Engineer: The target is a bacterial protein with a cold-shock domain, and the binder is an antibody Fv, numbered sequentially along each chain.

Target sequence: MQNGTIKRLVMEKGFGFITPDDKSILPAGKEDLFFHNSGVVEGTIDALKEGQRVSFEVDNSDPVKGIKAVSVKGE

Starting design: VH: EVKLVESGGGLVQPGGSRKLSCAASGFTYDFNLMAWVRQAPGKGPEWVAFIILQEDIEYYADTVTGRFTISRENAKNTLYLEMSSLRSEDTAMYYCARLNYDSDSGTFRIYWGQGTSVTVSS VL: DVVMTQTPLSLPVSLGDQASISCRSSQSLLDRRGDNLLHWYLQKPGQSPKLLIYKASTRASGVPDRFSGSGSGTDFTLKISRVEAEDLGVYFCSQSLGIFDTFGGGTKLEIK

Computed backbone of the complex, before any changes:
């Protein structure tokens, strides 16, 4: 389980970005982590706010699609 | 350097079909969207379809829904647009595009191909 | 879809003139952050569109300060304070508020 802060929400396209507390989970050169509405639990992306604290898991299972956050949950 | 090369255009009769391809070259791994954008002569660009890369979720404009299919081949870094039931209003230059969202500035960085022309005419 | 209407369709100018291009949207382009998701592009012949102004008023990197954008909600303006030869081409406004971006019909800036 990881923790972070919602950095940006792109509501119109259904995704956003998280600034993780532990920057070591990020690939070199990356400062935030993509997530999609389908990866939000206990609600939808519409219920999240920029600056909100969240918990999440890292999904790095598909190197072609790249790293993302899943199981994103507001605190 | 990312280079996008479209192919598969040409002249086609109304009701016909075409499959467009977009080959990417150069090492790229940080795109959020892959898209097809068309521009009819004398008009502005029109997004016709896109994929959210991290989710393989496809979106289609109302003007092409049910007639066009976007797809990709991961191993070859290739994007496709299958077009059927073509109409004269589908006549346009078709561009492949890849987009990376810059969350700091809140804009997309867009990498455009050179385009392939599709003409639907009897 | 959000309809974008540009005026004028053609804008003949002399070099050094000020130019002004209007863009109106069928609905407000303010997002929930209060940003206007309205952008301006220049397309030169044989090229893809190039971003000039994003979020109504912010110049993209490398764009000269003679370009300025203003407006909010549904009515937006692009101004060029002193037109140079490299500024000629077709200008498009676009919106990114909806799931699909849409563009205006374009304004051709040309020498009279």
């Amino acid at each position: 389980m990881q923790n972070g802060t919602i950095k940006r929400l792109v509501m119109e396209k259904g995704f956003g970005f998280i600034t993780p507390d532990d920057k070591s989970i990020l690939p070199a050169g990356k400062e935030d982590l993509f997530f999609h509405n389908s990866g939000v639990v206990e609600g939808t992306i519409d219920a999240l706010k920029e600056g909100q604290r969240v918990s999440f898991e890292v999904d790095n299972s598909d190197p072609v699609k790249g790293i993302k956050a899943v199981s994103v949950k507001g605190e | 350097e990312v280079k996008l090369v479209e192919s598969g255009g040409g002249l086609v009769q109304p009701g016909g079909s075409r499959k467009l391809s977009c080959a990417a070259s150069g090492f790229t791994y940080d795109f959020n969207l892959m898209a097809w954008v068309r521009q009819a002569p004398g008009k502005g660009p029109e997004w016709v379809a896109f994929i959210i890369l991290q989710e393989d979720i496809e979106y289609y404009a109302d003007t092409v829904t049910g007639r066009f299919t976007i797809s990709r081949e991961n191993a070859k870094n290739t994007l496709y647009l299958e077009m059927s039931s073509l109409r004269s209003e589908d006549t346009a230059m078709y561009y492949c595009a890849r987009l990376n969202y810059d969350s700091d500035s809140g804009t997309f960085r867009i990498y455009w191909g050179q385009g392939t022309s599709v003409t639907v005419s009897s | 879809d959000v309809v974008m209407t540009q005026t004028p369709l053609s804008l003949p100018v002399s070099l050094g003139d000020q130019a002004s291009i209007s863009c109106r949207s069928s609905q407000s382009l303010l997002d929930r952050r209060g940003d206007n998701l309205l952008h301006w592009y220049l397309q030169k012949p044989g090229q893809s569109p190039k971003l000039l102004i994003y979020k109504a008023s912010t110049r993209a990197s490398g764009v000269p300060d003679r370009f300025s954008g203003s407006g909010s909600g549904t009515d937006f303006t692009l101004k060029i304070s002193r037109v140079e030869a490299e500024d000629l081409g077709v200008y498009f406004c676009s919106q990114s508020l909806g799931i699909f971006d849409t563009f205006g019909g374009g304004t051709k800036l040309e020498i009279k």

What is the site like?

Analyst: The target's strands present Phe15, Phe17, Phe34 and His36, bordered by basic residues such as Lys7, Arg8, Lys13, Lys65 and Lys68. Every structure and binding effect I describe is computed, not measured. Binder residues are marked heavy or light, and the best design so far is the template.

Engineer: The first round puts phenylalanine in place of heavy Leu53, which grazes target Lys65. How does complex formation respond?

Analyst: It is predicted to be favoured, so this becomes the template. The ring packs against target Val64 and Lys65, probably reaching surface that leucine cannot.

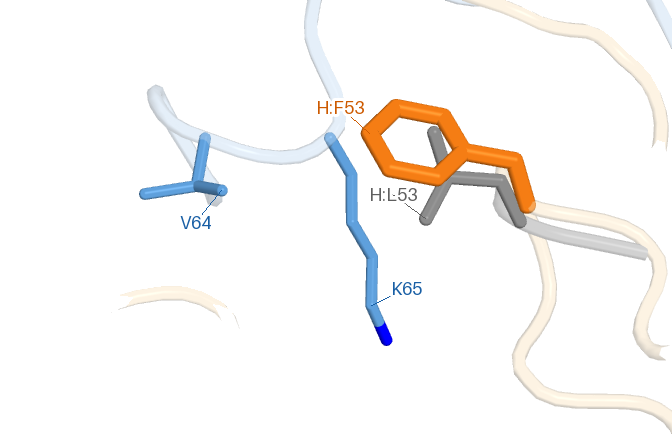
Phenylalanine (orange) in place of heavy Leu53 (gray), beside target Val64 and Lys65 (blue). Dashes in these pictures mark polar contacts in a single prediction; the description keeps to bonds found in a majority of the models.

Engineer: Next come glutamine in place of heavy Ser103, lysine in place of heavy Gly106 and glutamine in place of light Phe100. The serine hydrogen-bonds to target Lys7 and Arg8; the others skim Arg8 and Lys13, respectively. What happens to binding?

Analyst: Predicted binding drops sharply, and no reliable pose emerges. A lysine near target Arg8 may be repelled, but the swaps cannot be separated.

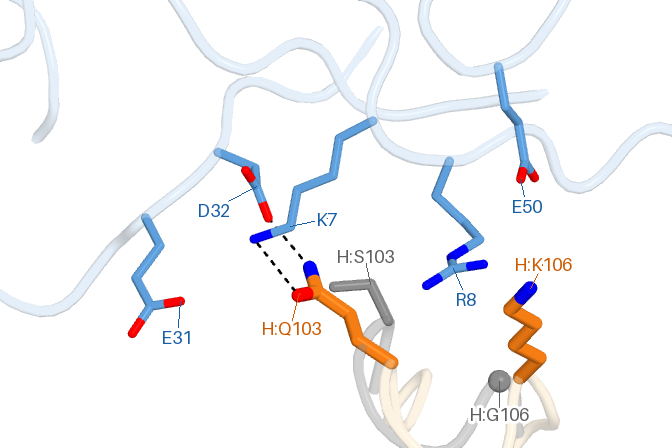
Glutamine in place of heavy Ser103 and lysine in place of heavy Gly106, near target Lys7 and Arg8.

Engineer: Take methionine in place of heavy Ile52, glycine in place of heavy Gln54 and proline in place of light Leu97. The originals contact target His36, Phe34 with Lys68, and, faintly, Glu12. Does the binder hold on differently?

Analyst: Yes, its predicted hold is far weaker. Methionine adds target Phe15, but glycine gives up Phe34, and the lost packing may contribute.

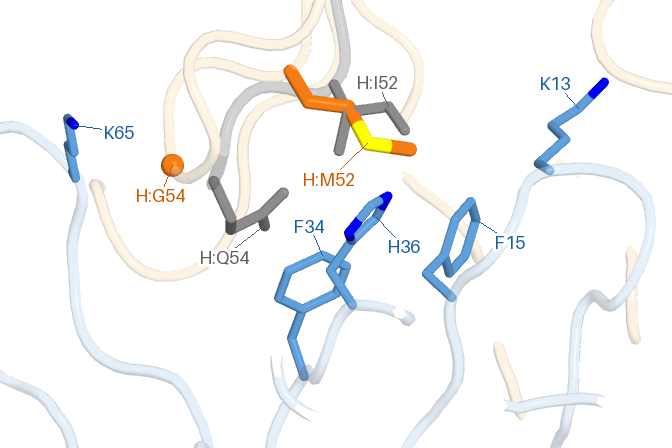
Methionine in place of heavy Ile52 and glycine in place of heavy Gln54, near target Phe15, Phe34 and His36.

Engineer: Consider tyrosine in place of heavy Phe53, which rests on target Val64 and Lys65, and arginine in place of light Ser96, which brushes Glu12. Does that match the template?

Analyst: It is predicted to fall far short. Tyrosine only skims those two residues, and arginine forms no salt bridge with Glu12. Either swap could be responsible.

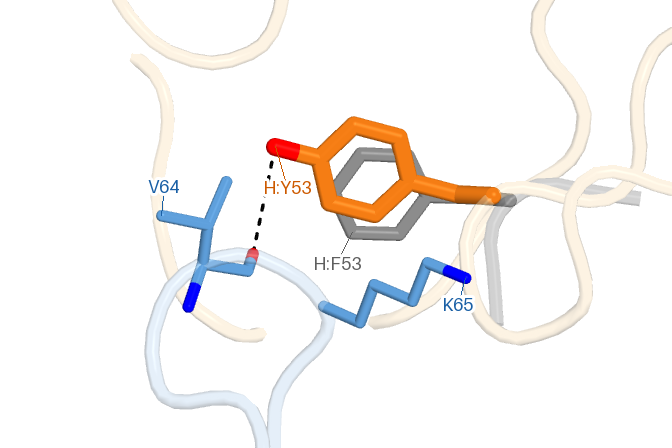
Tyrosine in place of heavy Phe53, beside target Val64 and Lys65.

Engineer: Predict complex formation with glycine in place of heavy Glu55, which meets target His36 and Lys68, and valine in place of heavy Ser103, the partner of Lys7 and Arg8.

Analyst: It is predicted to be disfavoured. Valine packs against target Lys7, Arg8 and Phe17, but apparently cannot offset losing serine's hydrogen bonds and glutamate's salt bridge to Lys68.

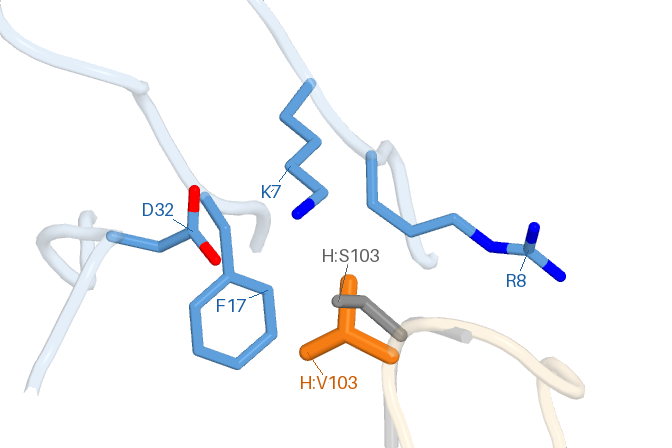
Valine in place of heavy Ser103, among target Lys7, Arg8 and Phe17.

Engineer: Now isoleucine in place of heavy Gln54, aspartate in place of heavy Ser103 and lysine in place of light Arg32. The originals touch target Phe34 with Lys68, Lys7 with Arg8, and Met11. What does binding do?

Analyst: Predicted binding increases, and all three swaps join the template. Isoleucine nestles against target Phe34 and the stretch from Lys65 to Lys68. Aspartate pairs with Lys7, despite nearby Glu31, and lysine pairs with Asp46. Packing and charge matching may both help.

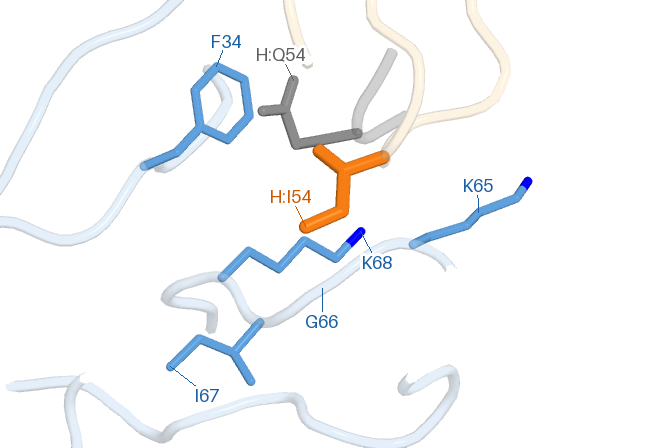
Isoleucine in place of heavy Gln54, against target Phe34 and Lys65 through Lys68.

Engineer: With threonine in place of heavy Ile54, which fills that patch, does the hold change?

Analyst: Yes, it is predicted to loosen. Threonine hydrogen-bonds to target Lys68 through backbone but packs only against Lys65 and Gly66. The patch seems to reward a larger nonpolar group.

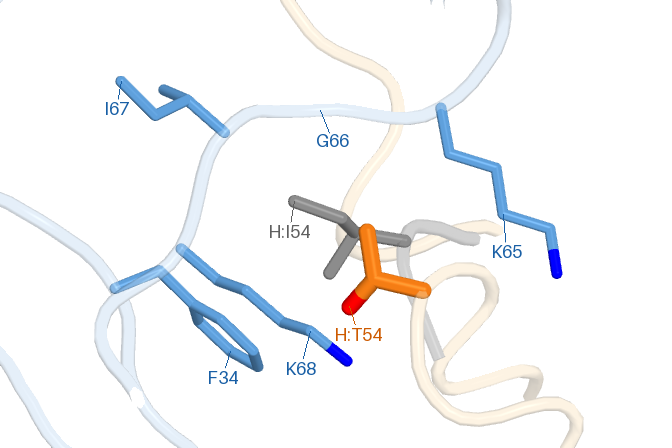
Threonine in place of heavy Ile54, near target Phe34 and Lys65 through Lys68.

Engineer: How does the template compare with leucine in place of heavy Ile52, which lies on target Phe15 and Phe34, plus serine in place of heavy Asp103, now paired with Lys7?

Analyst: The variant falls well short in the predictions. Leucine loses Phe15, and serine trades the salt bridge for hydrogen bonds. Altered shape or lost charge could explain it.

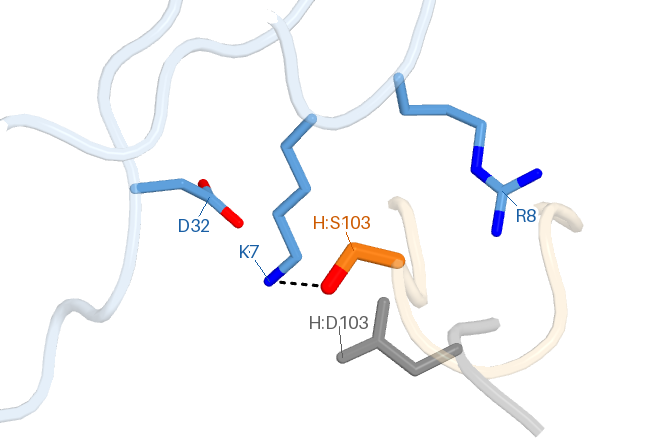
Serine in place of heavy Asp103, near target Lys7, Arg8 and Asp32.

Engineer: What does tyrosine in place of light Ser96, in marginal contact with target Glu12, do to complex formation?

Analyst: It is predicted to be disfavoured. Tyrosine is just as marginal, so the contacts leave this unexplained.

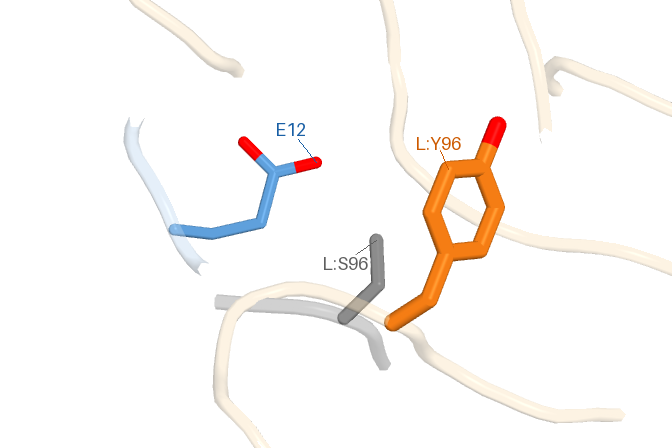
Tyrosine in place of light Ser96, near target Glu12.

Engineer: Heavy Phe50 just reaches target Phe15. What happens to binding with tyrosine in its place?

Analyst: Predicted binding decreases greatly. Tyrosine grazes target Lys13 instead, and heavy Leu99 loses its packing there. Perhaps the hydroxyl disturbs neighbouring loops.

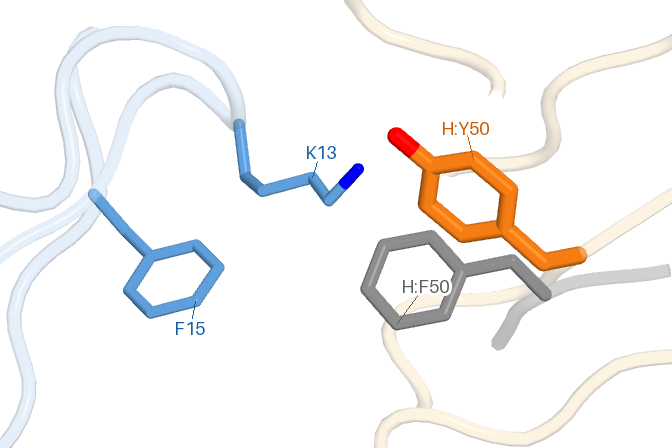
Tyrosine in place of heavy Phe50, near target Lys13 and Phe15.

Engineer: This round has phenylalanine in place of heavy Tyr29, proline in place of heavy Ile52 and glycine in place of heavy Asp56. The originals engage target Pro27 with Lys30, Phe15 with Phe34, and Lys65. Any difference in hold?

Analyst: Yes, the modelled hold is much poorer, with no dependable pose. Glycine removes a salt bridge and proline may distort CDR-H2, though neither is tested alone.

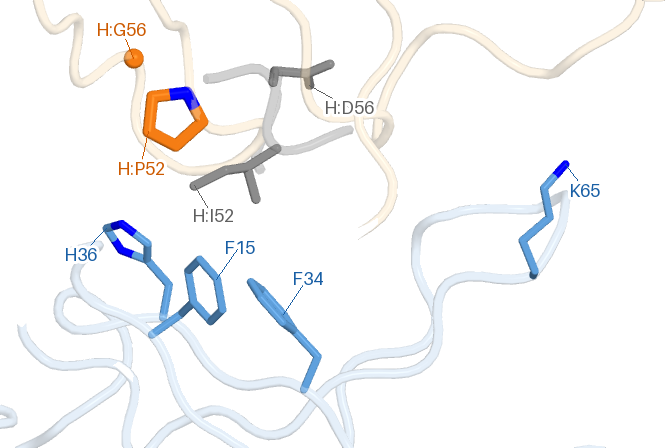
Proline in place of heavy Ile52 and glycine in place of heavy Asp56, with target Phe15, Phe34 and Lys65.

Engineer: Does asparagine in place of heavy Ile54, on target Phe34 and Lys65 through Lys68, retain the template's binding?

Analyst: It is predicted to fall far below. Packing shrinks to Phe34 and Lys65, the pose shifts, and heavy Asp103 loses target Lys7. As with threonine, a backbone hydrogen bond to Lys68 seems a poor substitute for nonpolar contact.

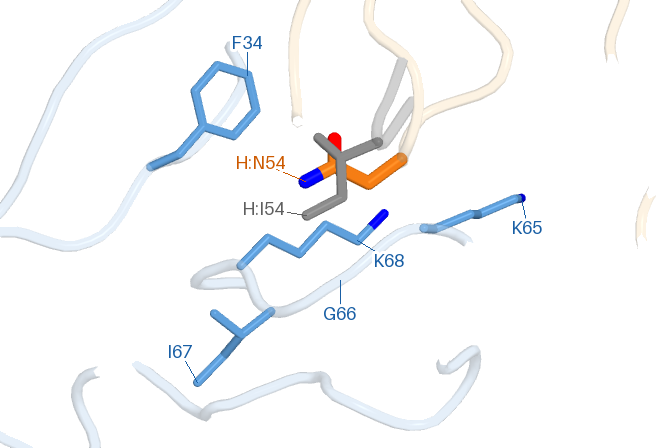
Asparagine in place of heavy Ile54, near target Phe34 and Lys65 through Lys68.

Engineer: Predict complex formation with proline in place of heavy Tyr29, which leans on target Pro27 and Lys30, and isoleucine in place of light Leu97, which skims Glu12.

Analyst: It is predicted to be strongly disfavoured. Isoleucine still skims Glu12, while proline keeps no stable contact, making tyrosine's loss the likelier cause.

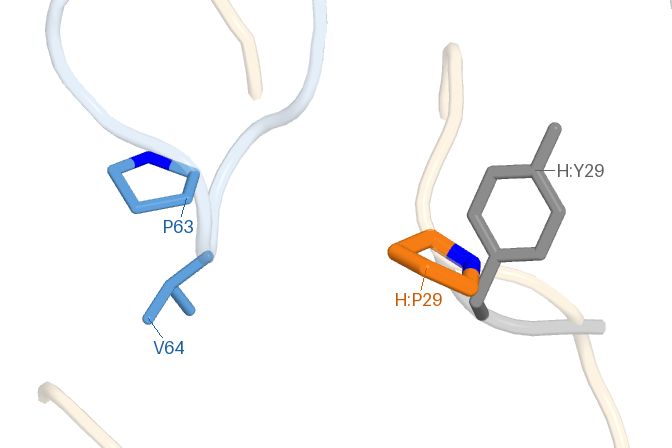
Proline in place of heavy Tyr29, with the old binder laid onto the new pose, near target Pro63 and Val64.

Engineer: What about binding with leucine in place of heavy Phe53 and aspartate in place of heavy Ile57? Those pack against target Lys65 and His36, respectively.

Analyst: Predicted binding falls steeply. Leucine hardly reaches Lys65, echoing the first round, and aspartate hydrogen-bonds to His36. Reduced packing at both spots may be the cost.

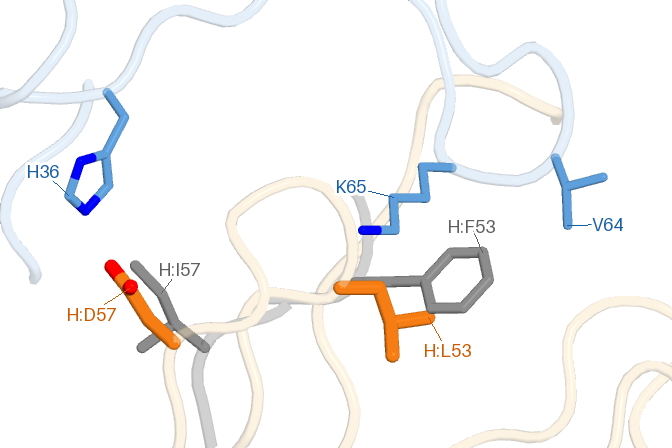
Leucine in place of heavy Phe53 and aspartate in place of heavy Ile57, near target His36, Val64 and Lys65.

Engineer: Try glutamine in place of heavy Tyr29, on target Pro27 and Lys30, and serine in place of heavy Ile52, on Phe15 and Phe34. Does the hold differ?

Analyst: Yes, it is predicted to weaken greatly. Glutamine keeps only Pro27, and serine leaves both rings. The pose shifts and heavy Ile54 loses much of its patch, suggesting these contacts support one another.

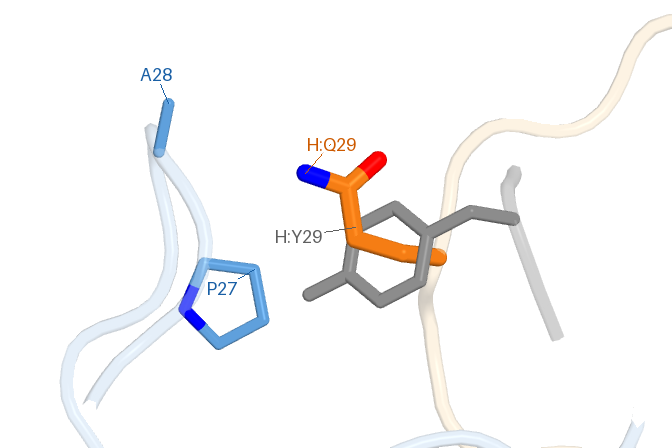
Glutamine in place of heavy Tyr29, with the old binder laid onto the new pose, near target Pro27 and Ala28.

Engineer: Take tyrosine in place of heavy Phe108, which sits on target Val10 and Phe15, and threonine in place of light Leu97, which brushes Glu12. How does it compare with the template?

Analyst: It is predicted to exceed it, and both swaps carry forward. Tyrosine has no lasting contact, and threonine still brushes Glu12. Heavy Tyr101 gains target Phe17, while heavy Asp103 exchanges its Lys7 salt bridge for a backbone hydrogen bond to Arg8. CDR-H3 may settle better, but the contacts give no clear explanation.

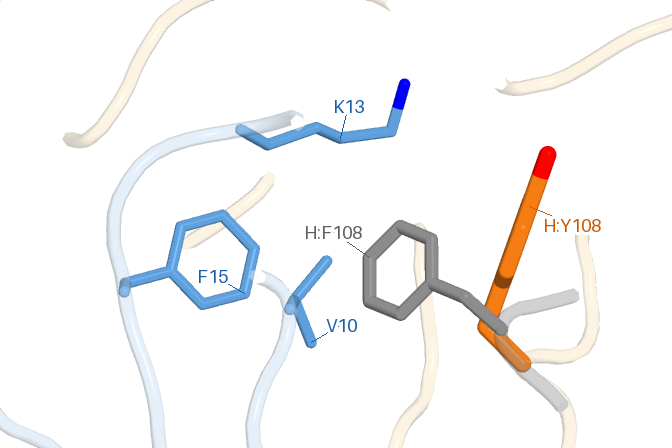
Tyrosine in place of heavy Phe108, near target Val10, Lys13 and Phe15.

Engineer: Heavy Leu99 and light Ile99 both pack against target Lys13. How does complex formation fare with lysine in place of the first and leucine in place of the second?

Analyst: It is predicted to be heavily disfavoured, with no trustworthy pose. Repulsion between the lysines is plausible, though leucine could contribute.

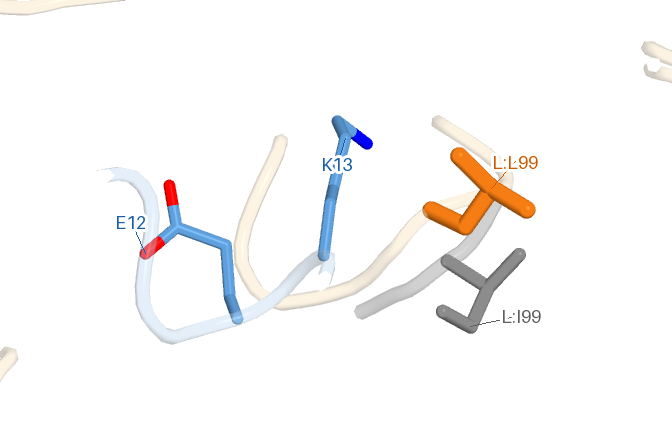
Leucine in place of light Ile99, laid onto the earlier design's pose, near target Glu12 and Lys13.

Engineer: Now threonine in place of heavy Asn32, glutamate in place of heavy Asp102 and asparagine in place of light Ile99. The first grazes target Phe34, the second Lys7 and Lys30, and the third grips Lys13. What happens to binding?

Analyst: Predicted binding decreases. Threonine skims target Lys65 and glutamate bridges to Lys30, but asparagine and heavy Leu99 both lose their grip on Lys13, which probably outweighs that gain.

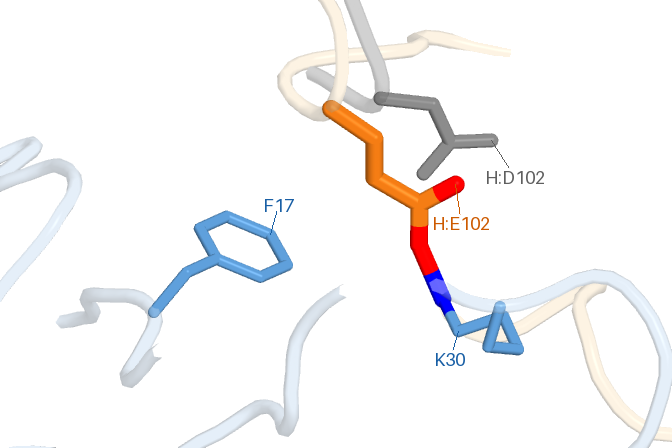
Glutamate in place of heavy Asp102, near target Phe17 and Lys30.

Engineer: Which design is best overall?

Analyst: The template with heavy Phe53, Ile54, Asp103 and Tyr108, and light Lys32 and Thr97. It is predicted to bind far better than the start, with a confidently modelled interface.

Final design: VH: EVKLVESGGGLVQPGGSRKLSCAASGFTYDFNLMAWVRQAPGKGPEWVAFIIFIEDIEYYADTVTGRFTISRENAKNTLYLEMSSLRSEDTAMYYCARLNYDDDSGTYRIYWGQGTSVTVSS VL: DVVMTQTPLSLPVSLGDQASISCRSSQSLLDKRGDNLLHWYLQKPGQSPKLLIYKASTRASGVPDRFSGSGSGTDFTLKISRVEAEDLGVYFCSQSTGIFDTFGGGTKLEIK

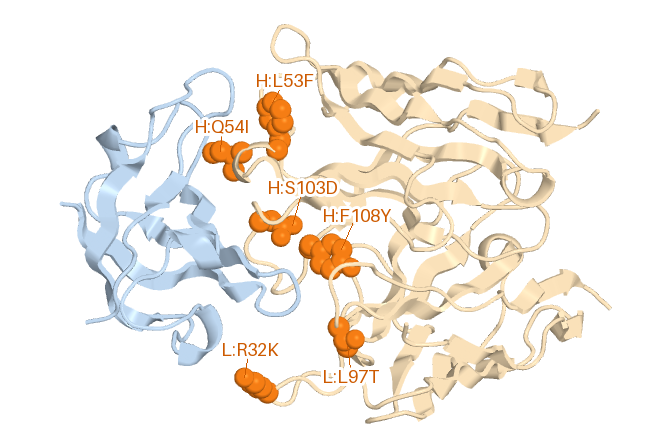
The final complex, with the target pale blue, the binder pale orange and changed side chains as orange spheres.

Engineer: What does this target want from a binder?

Analyst: The predictions favour nonpolar cover for its aromatic face and adjoining loop, most clearly isoleucine at heavy 54 and phenylalanine at heavy 53. Heavy Ile52, Ile57 and Tyr101 cover target Phe15, Phe17, Phe34 and His36, while heavy Leu99 and light Ile99 flank Lys13. Acidic partners meet the surrounding lysines: heavy Asp30 with target Lys30, heavy Glu55 with Lys68, heavy Asp56 with Lys65 and light Asp101 with Lys13.

They disfavour small polar residues at heavy 54 and tyrosine at heavy 50 or light 96. Less certainly, since the swaps came in groups, they argue against replacing heavy Tyr29 or Ile52, or adding positive charge near target Arg8 or Lys13.